# Mutating an antibody against a CULT domain-containing protein

The target is a CULT domain-containing protein from Desulfobulbaceae.

Target sequence: MRGEPAGRRDETVLSDDREEEREGENPGIFCRTCAHRISSDNDRIAVNGSHTHTFFNPAGLVFELGCFRRAPGCLVSSEASNQFTWFAGYSWRPAFCARCAGHLGWRFEKVDHAFFSLILANLKNG

Starting antibody Fv, with heavy and light chains each numbered sequentially: VH: EVQLVESGGGLVQPGGSLRLSCAASGYTFSNYAIHWVRQAPGKGLEWIGGINPEYGVAIFSPKFKGRFTISADTSKNTAYLQMNSLRAEDTAVYYCARQEGDDILLYWGQGTLVTVSS VL: DIQMTQSPSSLSASVGDRVTITCRASSSSEYTTVHWYQQKPGKAPKLLIYSYDNLQSGVPSRFSGSRSGTDFTLTISSLQPEDFATYYCQQLDSDDTERTFGQGTKVEIK

Backbone model:
Amino acid sequence: MRGEPAGRRDETVLSDDREEEREGENPGIFCRTCAHRISSDNDRIAVNGSHTHTFFNPAGLVFELGCFRRAPGCLVSSEASNQFTWFAGYSWRPAFCARCAGHLGWRFEKVDHAFFSLILANLKNG
Amino acid sequence: EVQLVESGGGLVQPGGSLRLSCAASGYTFSNYAIHWVRQAPGKGLEWIGGINPEYGVAIFSPKFKGRFTISADTSKNTAYLQMNSLRAEDTAVYYCARQEGDDILLYWGQGTLVTVSS
Amino acid sequence: DIQMTQSPSSLSASVGDRVTITCRASSSSEYTTVHWYQQKPGKAPKLLIYSYDNLQSGVPSRFSGSRSGTDFTLTISSLQPEDFATYYCQQLDSDDTERTFGQGTKVEIK
Repeated sequence: MRGEPAGRRDETVLSDDREEEREGENPGIFCRTCAHRISSDNDRIAVNGSHTHTFFNPAGLVFELGCFRRAPGCLVSSEASNQFTWFAGYSWRPAFCARCAGHLGWRFEKVDHAFFSLILANLKNG
Repeated sequence: EVQLVESGGGLVQPGGSLRLSCAASGYTFSNYAIHWVRQAPGKGLEWIGGINPEYGVAIFSPKFKGRFTISADTSKNTAYLQMNSLRAEDTAVYYCARQEGDDILLYWGQGTLVTVSS
Repeated sequence: DIQMTQSPSSLSASVGDRVTITCRASSSSEYTTVHWYQQKPGKAPKLLIYSYDNLQSGVPSRFSGSRSGTDFTLTISSLQPEDFATYYCQQLDSDDTERTFGQGTKVEIK
């Protein structure tokens, strides 16, 4: 708990090095299984100082995660849990591709902030 | 080998209900989404919806939302299509199919016929 | 809402003929693609081509797919007796959660 950043700044925008000349000015981030648009490159954020995080679940599965401020292509479970949370102070809900129902990660939430932590192996760039 | 077998089709009266089963074998059931697709006699293919069996999360074409539900039982390696308030226009062969990468439907069952008639 | 026009609805051809079938997407999104399926009477659909031009494993090389703008084409370069079937396209768009099939093209023996 005491390792959290001070105040309410839980994220950092990571898209400031993008050029207007890039193919697709806001490249999509897509479901690897069905190619549904999940998020965008401009939605990448850093949480606790990093965009990427490696975590283990209670079953010992390893997840390489990327953090996003929003993921409009996801359906989010209606039930939240705070058990075994990887981000101190946040509860979480599983997040799924809205098109194929594939598990893509989790939405992490607290009173006045939320973000998505998505399994990078289940995504692809456009 | 991957196999999908639909069952539960038959004759039902309008307004009735029917539950179809899609029994899967030859792979780890919870790792792949199962979709339902139907085909009215002499007509084309129509996607109904699908399910993530690991989490029980279902998705639907808006046309079928509210009348049809999809569920799965991972202990039986079986997906289900529950159809309610059936109409004559629901007469069709109902297929289940396993979703692959690129949203491909590669493995299909042989279908089960549902006839809605008085 | 999403409309996909498949043409022709049927055609008659002889063994050895070149056959083309077109599927026009209702949207010009750059993220639109098409899968092609073959279906014979009383059988489930069989995948032929995915992502408009990728030949599925085990499908004969006489089948090919192509794209020009919103028009997607399935070609059979030299029709064989086993190719008399109904062909369906399935439109996929990255911004759409629906899966829409074309109305089908029945290829019949002349």

None of these antibodies has been made or tested, and every structure and binding effect described here is a prediction.

## 1. Heavy D102Y and light Y31M

Heavy Asp102, in CDR-H3, forms a backbone-to-backbone hydrogen bond with target Thr33 and a salt bridge with target Lys124. Light Tyr31, in CDR-L1, rests against target Phe30 and Arg37.

Replacing both brings a large predicted loss in affinity. The candidate has no reliable bound structure, so its contacts are unknown. Losing a charge pair and an aromatic surface could each be costly, but we can't separate them. The starting design remains the baseline.

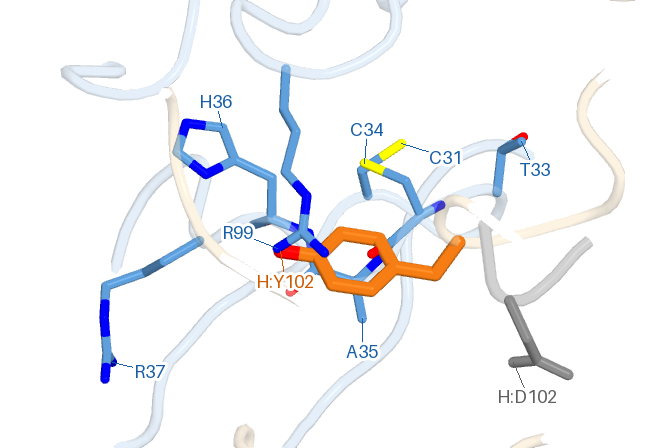
Heavy D102Y overlaid on the baseline pose near target Thr33, Cys34 and Arg99, with the old side chain in gray, the new one in orange and target residues in blue. Only one of the repeated predictions is pictured each time, with dashes for its possible hydrogen bonds; a bond that most other predictions lack is treated as absent in the text.

## 2. Heavy E100D

Heavy Glu100, in CDR-H3, only grazes target Thr33. Aspartate keeps its negative charge on a side chain one carbon shorter.

In this antibody, E100D is predicted to improve binding. Asp100 brushes Thr33 just as lightly, so the contacts don't explain the gain. The mutation joins the baseline.

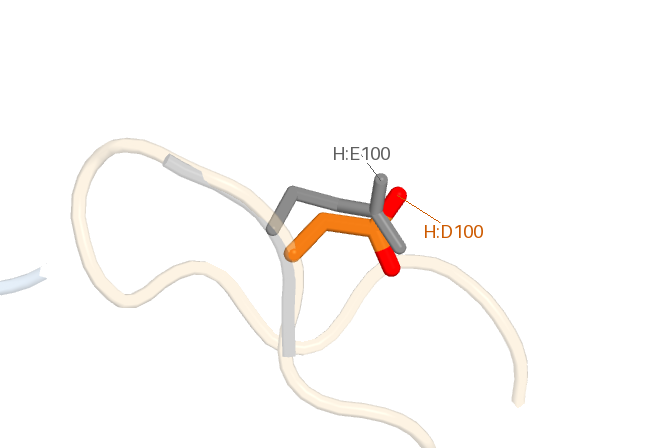
Heavy E100D, with no target residue near enough to be drawn.

## 3. Heavy N52F and light D96W

Heavy Asn52, in CDR-H2, lies against target Ala101 and hydrogen-bonds to its backbone. Light Asp96, in CDR-L3, uses its own backbone to hydrogen-bond with target Arg99.

With both mutations, the modelled grip is far weaker, and no convincing complex emerges. Phenylalanine cannot make asparagine's side-chain hydrogen bond, and either new ring might crowd the interface. The baseline keeps both original residues.

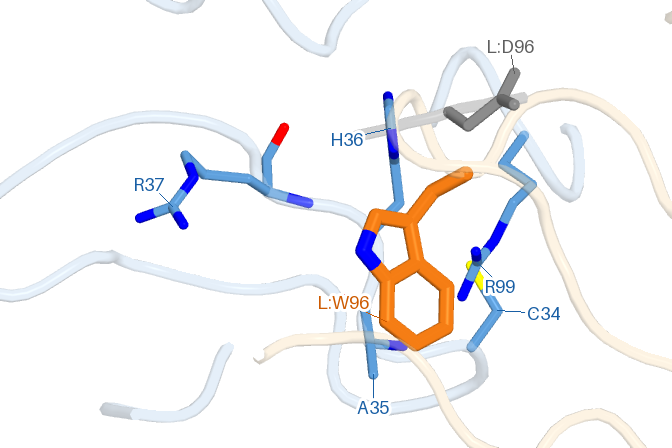
Light D96W overlaid on the baseline pose near target His36, Arg37 and Arg99.

## 4. Heavy V57F and light L92A

Heavy Val57, in CDR-H2, touches target Phe96. Light Leu92, in CDR-L3, leans on target Arg99. This candidate enlarges the first side chain and trims the second.

The computed result is a gain in affinity. Phe57 keeps the contact with Phe96 and also reaches target Leu75 and Val76, while Ala92 hardly meets Arg99. A backbone hydrogen bond to that arginine passes from light Asp93 to light Glu98.

Covering more of the target's hydrophobic strand surface is a plausible source of the gain, though the light-chain change may contribute too. Both mutations carry forward.

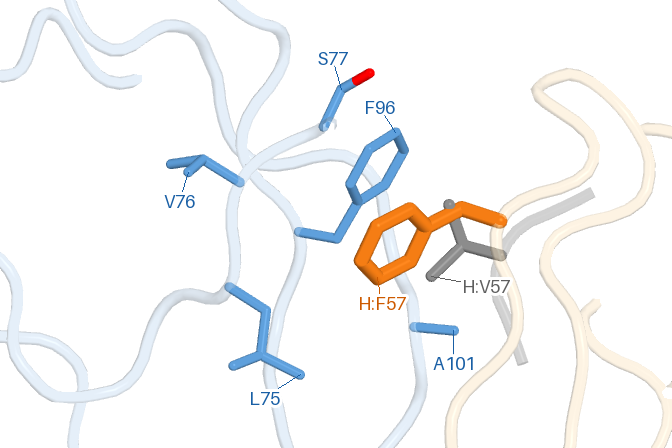
Heavy V57F beside target Leu75, Val76 and Phe96.

## 5. Heavy D102S

In the current baseline, heavy Asp102's one steady contact is its backbone hydrogen bond with target Thr33. Serine makes the position smaller and neutral.

D102S is expected to impair binding. The backbone bond survives, so the contacts offer no direct explanation. Aspartate may help shape the loop or attract nearby positive charge, as its salt bridge to target Lys124 in the starting design suggests. Asp102 stays.

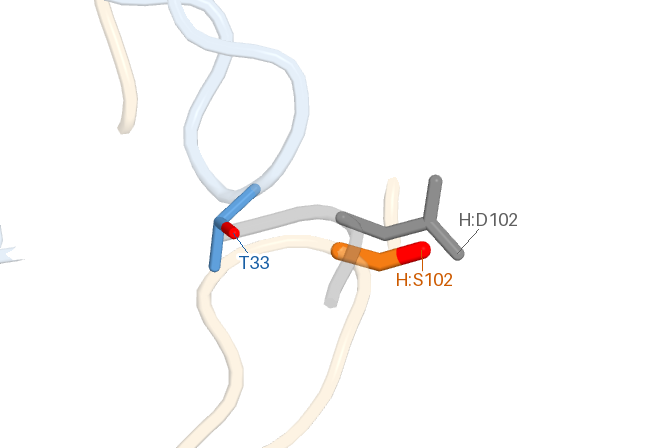
Heavy D102S next to target Thr33.

## 6. Heavy E54Q and Y55V

These residues are neighbors in CDR-H2. Glu54 has no lasting contact with the target, while Tyr55 lies across target Pro94, Phe96 and His103 and hydrogen-bonds to the histidine.

With this pair, the antibody is predicted to hold the target much less tightly. Gln54 also makes no steady contact, and Val55 retains only Phe96. Valine's short reach and lack of a hydroxyl probably account for the loss, although removing the charge at 54 could matter. The baseline is unchanged.

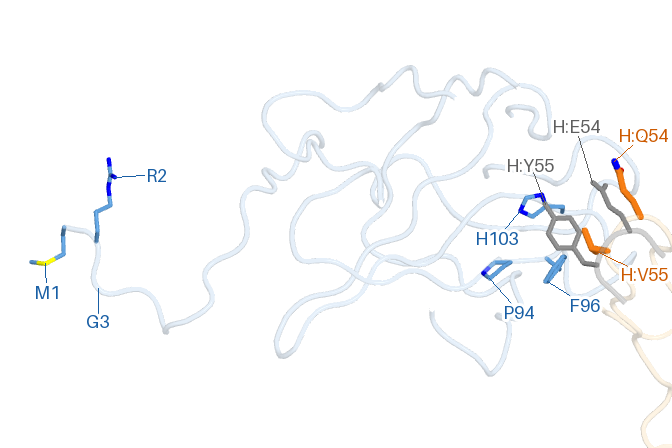
Heavy Y55V and E54Q, with target Pro94, Phe96, His103 and Met1 through Gly3.

## 7. Heavy A58S and Q99L

Heavy Ala58, in CDR-H2, makes no consistent contact with the target. Heavy Gln99, in CDR-H3, sits against target Cys100.

Together, the mutations give a predicted rise in affinity. Ser58 remains out of contact, Leu99 takes over the packing against Cys100, and heavy His35 now presses on that cysteine too.

Cysteine is fairly nonpolar, so leucine may suit it better than a similarly sized amide does. Neither mutation is tried alone, leaving the credit uncertain. This candidate becomes the baseline.

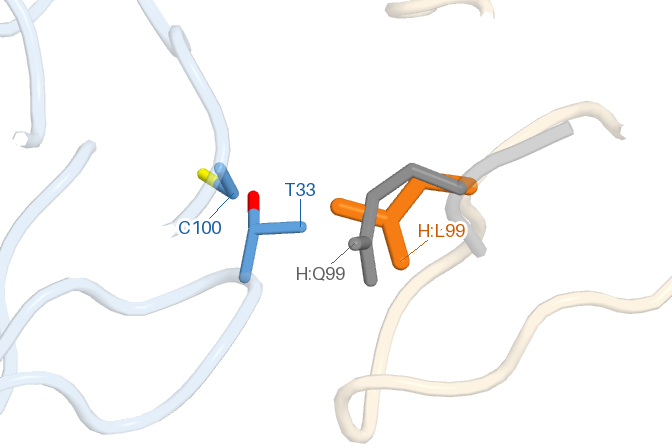
Heavy Q99L near target Thr33 and Cys100.

## 8. Heavy N52M

Heavy Asn52 now touches target Phe96 as well as Ala101, and still hydrogen-bonds to the Ala101 backbone. Methionine is longer, more flexible and nonpolar.

In the prediction, N52M weakens binding. Met52 contacts Ala101 and target Gly102 but loses both Phe96 and the hydrogen bond. The target's backbone seems to want a compact polar partner here, which also fits the earlier N52F candidate. We keep Asn52.

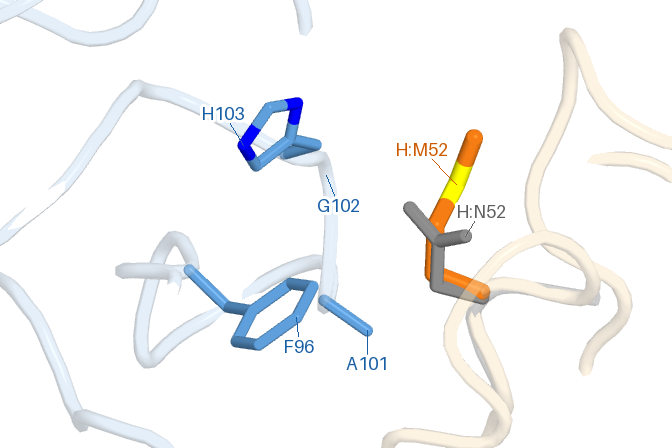
Heavy N52M among target Phe96, Ala101, Gly102 and His103.

## 9. Heavy F57Y

Heavy Phe57 nestles against target Leu75 and Phe96. Tyrosine adds just a hydroxyl to the tip of the ring.

With F57Y, the computed grip is far weaker. The binding pose shifts, Tyr57 keeps only Leu75, and heavy His35 loses its contact with target Cys100.

A buried hydroxyl needs a hydrogen-bond partner, and these hydrophobic side chains offer none. That, or the extra length, may be what displaces the antibody. Phe57 remains in the baseline.

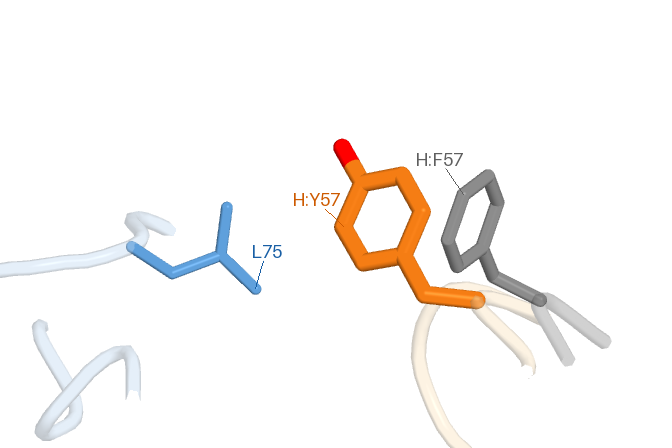
Heavy F57Y near target Leu75, with the baseline antibody overlaid on the candidate's pose.

## 10. Heavy F57M and light R99F

Here methionine replaces the heavy Phe57 ring that meets target Leu75 and Phe96. Light Arg99, in CDR-L3, lies against target Arg99 and hydrogen-bonds to its backbone, placing two positive charges close together.

Predicted affinity falls sharply, and the model finds no dependable pose. Removing a like-charge pairing sounds attractive, but phenylalanine also gives up arginine's ability to hydrogen-bond. Methionine, meanwhile, may fit the hydrophobic patch less well than a flat ring. Either could be responsible, and neither is kept.

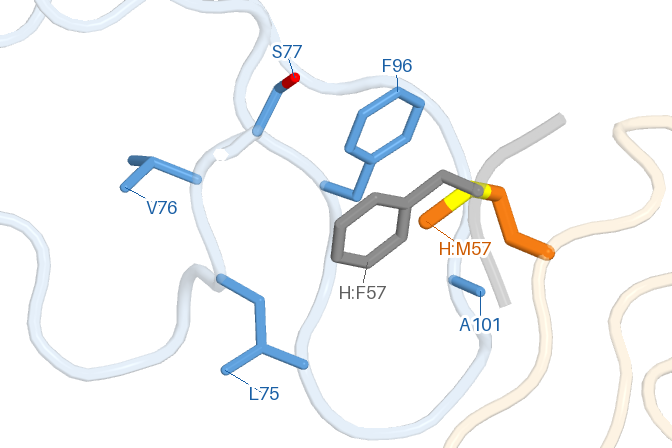
Heavy F57M with target Leu75, Val76, Ser77, Phe96 and Ala101.

## 11. Heavy L99A

Heavy Leu99 packs against target Cys100. Alanine keeps the position nonpolar while cutting the side chain back to a methyl group.

L99A is predicted to impair binding severely, with no trustworthy complex to inspect. Both glutamine and leucine reach Cys100, so the likely problem is that alanine is too short and leaves a gap. The baseline retains leucine.

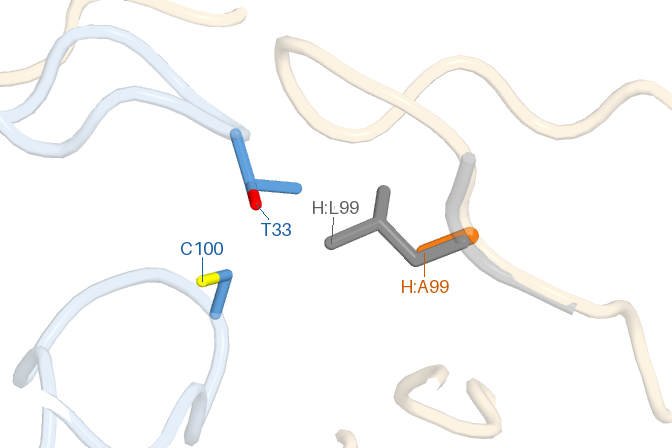
Heavy L99A overlaid on the baseline pose near target Thr33 and Cys100.

## 12. Heavy F57G and I59D

Heavy Phe57 covers target Leu75 and Phe96, and nearby heavy Ile59 lies along target Arg99, Cys100 and Ala101.

With both replaced, the expected hold on the target is much poorer, and the antibody cannot be placed with confidence. Glycine removes the side chain altogether, while aspartate puts a charge where a hydrocarbon sat. Even with target Arg99 nearby, CDR-H2 probably needs the nonpolar packing more than a possible salt bridge. The two effects can't be separated, and the baseline stands.

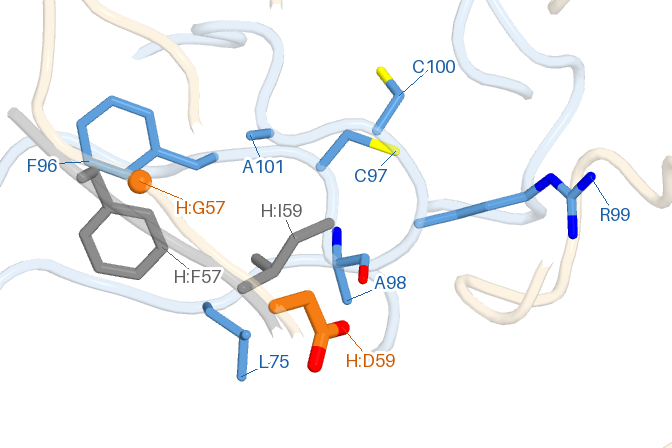
Heavy I59D and F57G overlaid on the baseline pose near target Leu75 and Phe96 through Ala101.

## 13. Heavy Y55K

Heavy Tyr55 spans target Pro94, Phe96 and His103 and hydrogen-bonds to the last of these. Lysine is also long and can donate hydrogen bonds, but it is flexible and positively charged.

The predicted outcome is a large drop in affinity, without a credible bound pose. This single mutation shows that position 55 matters in its own right. Taken with the valine candidate, it suggests that this patch favors a broad ring with a polar tip. Tyr55 stays.

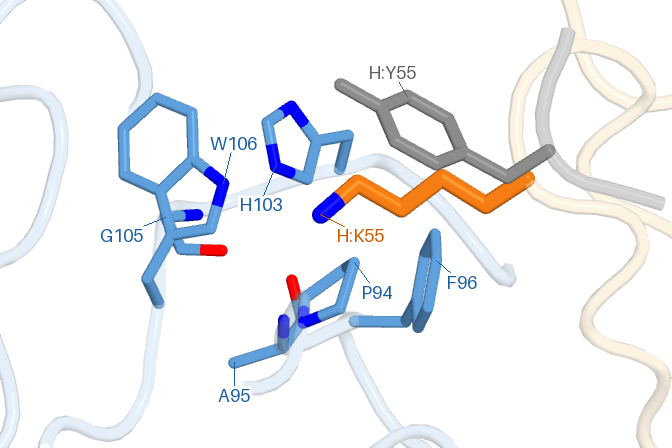
Heavy Y55K overlaid on the baseline pose near target Pro94, Phe96 and His103.

## 14. Light D96T

Light Asp96 hydrogen-bonds to target Arg99 through its backbone. Threonine removes the charge while staying small and polar.

D96T has little or no predicted effect on binding. Thr96 no longer makes that hydrogen bond and only skims target His36 and Arg99, so neither the bond nor the charge appears essential. The earlier D96W candidate may have suffered from tryptophan's bulk or from the accompanying heavy N52F. With no clear gain, the baseline keeps Asp96.

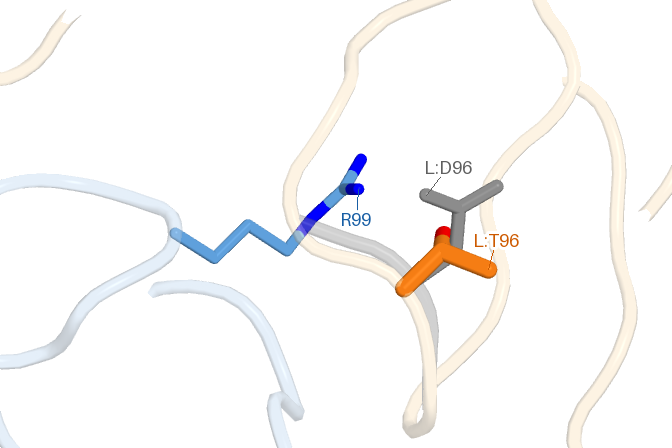
Light D96T beside target Arg99.

## 15. Heavy Y55R and L99I

Arginine replaces the heavy Tyr55 ring that contacts target Pro94, Phe96 and His103. At heavy Leu99, which meets target Cys100, isoleucine keeps the size but moves the branch closer to the backbone.

The antibody's modelled grip is much weaker, and its pose is too uncertain to read. Arginine may share lysine's problem at position 55, so this says little about isoleucine by itself. Neither mutation carries forward.

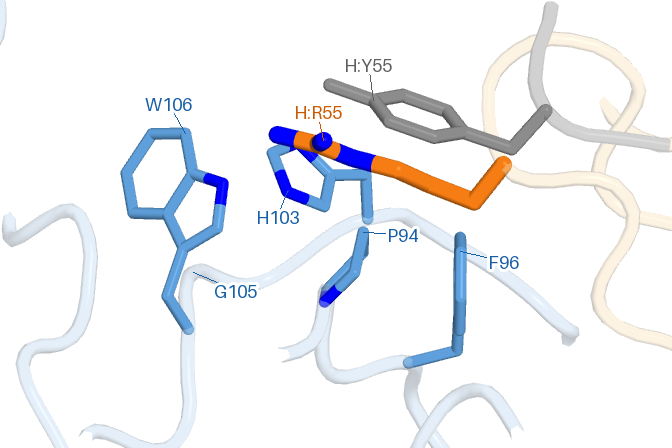
Heavy Y55R overlaid on the baseline pose near target Pro94, Phe96 and His103.

## What this target wants from a binder

The best design is candidate 7, which carries heavy V57F, A58S, Q99L and E100D, plus light L92A. It is predicted to bind far better than the starting antibody, with a confidently modelled interface.

Final sequence: VH: EVQLVESGGGLVQPGGSLRLSCAASGYTFSNYAIHWVRQAPGKGLEWIGGINPEYGFSIFSPKFKGRFTISADTSKNTAYLQMNSLRAEDTAVYYCARLDGDDILLYWGQGTLVTVSS VL: DIQMTQSPSSLSASVGDRVTITCRASSSSEYTTVHWYQQKPGKAPKLLIYSYDNLQSGVPSRFSGSRSGTDFTLTISSLQPEDFATYYCQQADSDDTERTFGQGTKVEIK

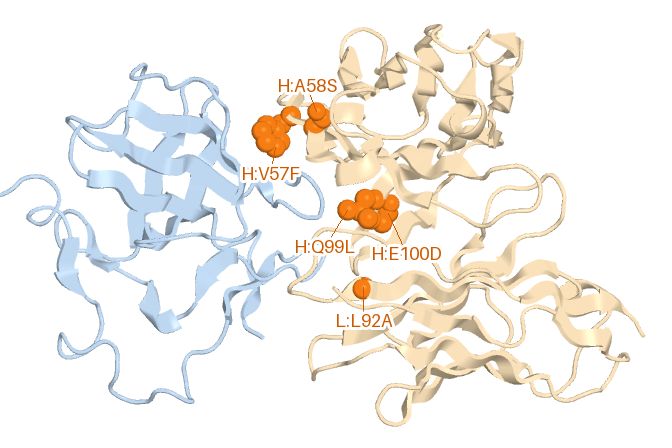
The whole final complex, with the target in pale blue, the antibody in pale orange and the side chains that differ from the start as orange spheres.

On the target's hydrophobic strands, the predictions favor aromatic rings from CDR-H2. Heavy Tyr55 covers Pro94 and Phe96 and hydrogen-bonds to His103, while heavy Phe57 supplies a purely nonpolar ring for Leu75 and Phe96.

Along the target loop from Arg99 to Ala101, they favor substantial nonpolar side chains backed by well-placed polar ones. Heavy Leu99 and Ile59 pack around Cys100, while heavy His35 and Asn52 hydrogen-bond to the backbones of Cys100 and Ala101, respectively.

Elsewhere, the modelled interface relies on backbone bonds and acidic residues. Heavy Asp102 and Asp103 pair with the target Thr33 backbone, and light Ser94 bonds along target Ala35 to Arg37. Heavy Asp103 and light Asp95 form salt bridges with target Arg99 and Arg37, respectively, though neither is tested by mutation. Light Tyr31 covers target Phe30, and light Thr97 through Arg99 gather around target Arg99.

In the heavy chain, the predictions argue against a small or positively charged residue at 55, a hydroxyl on the ring at 57, a larger nonpolar residue at 52, alanine at 99 and serine at 102. They favor aspartate over glutamate at heavy 100 for reasons the contacts don't reveal, and allow either aspartate or threonine at light 96.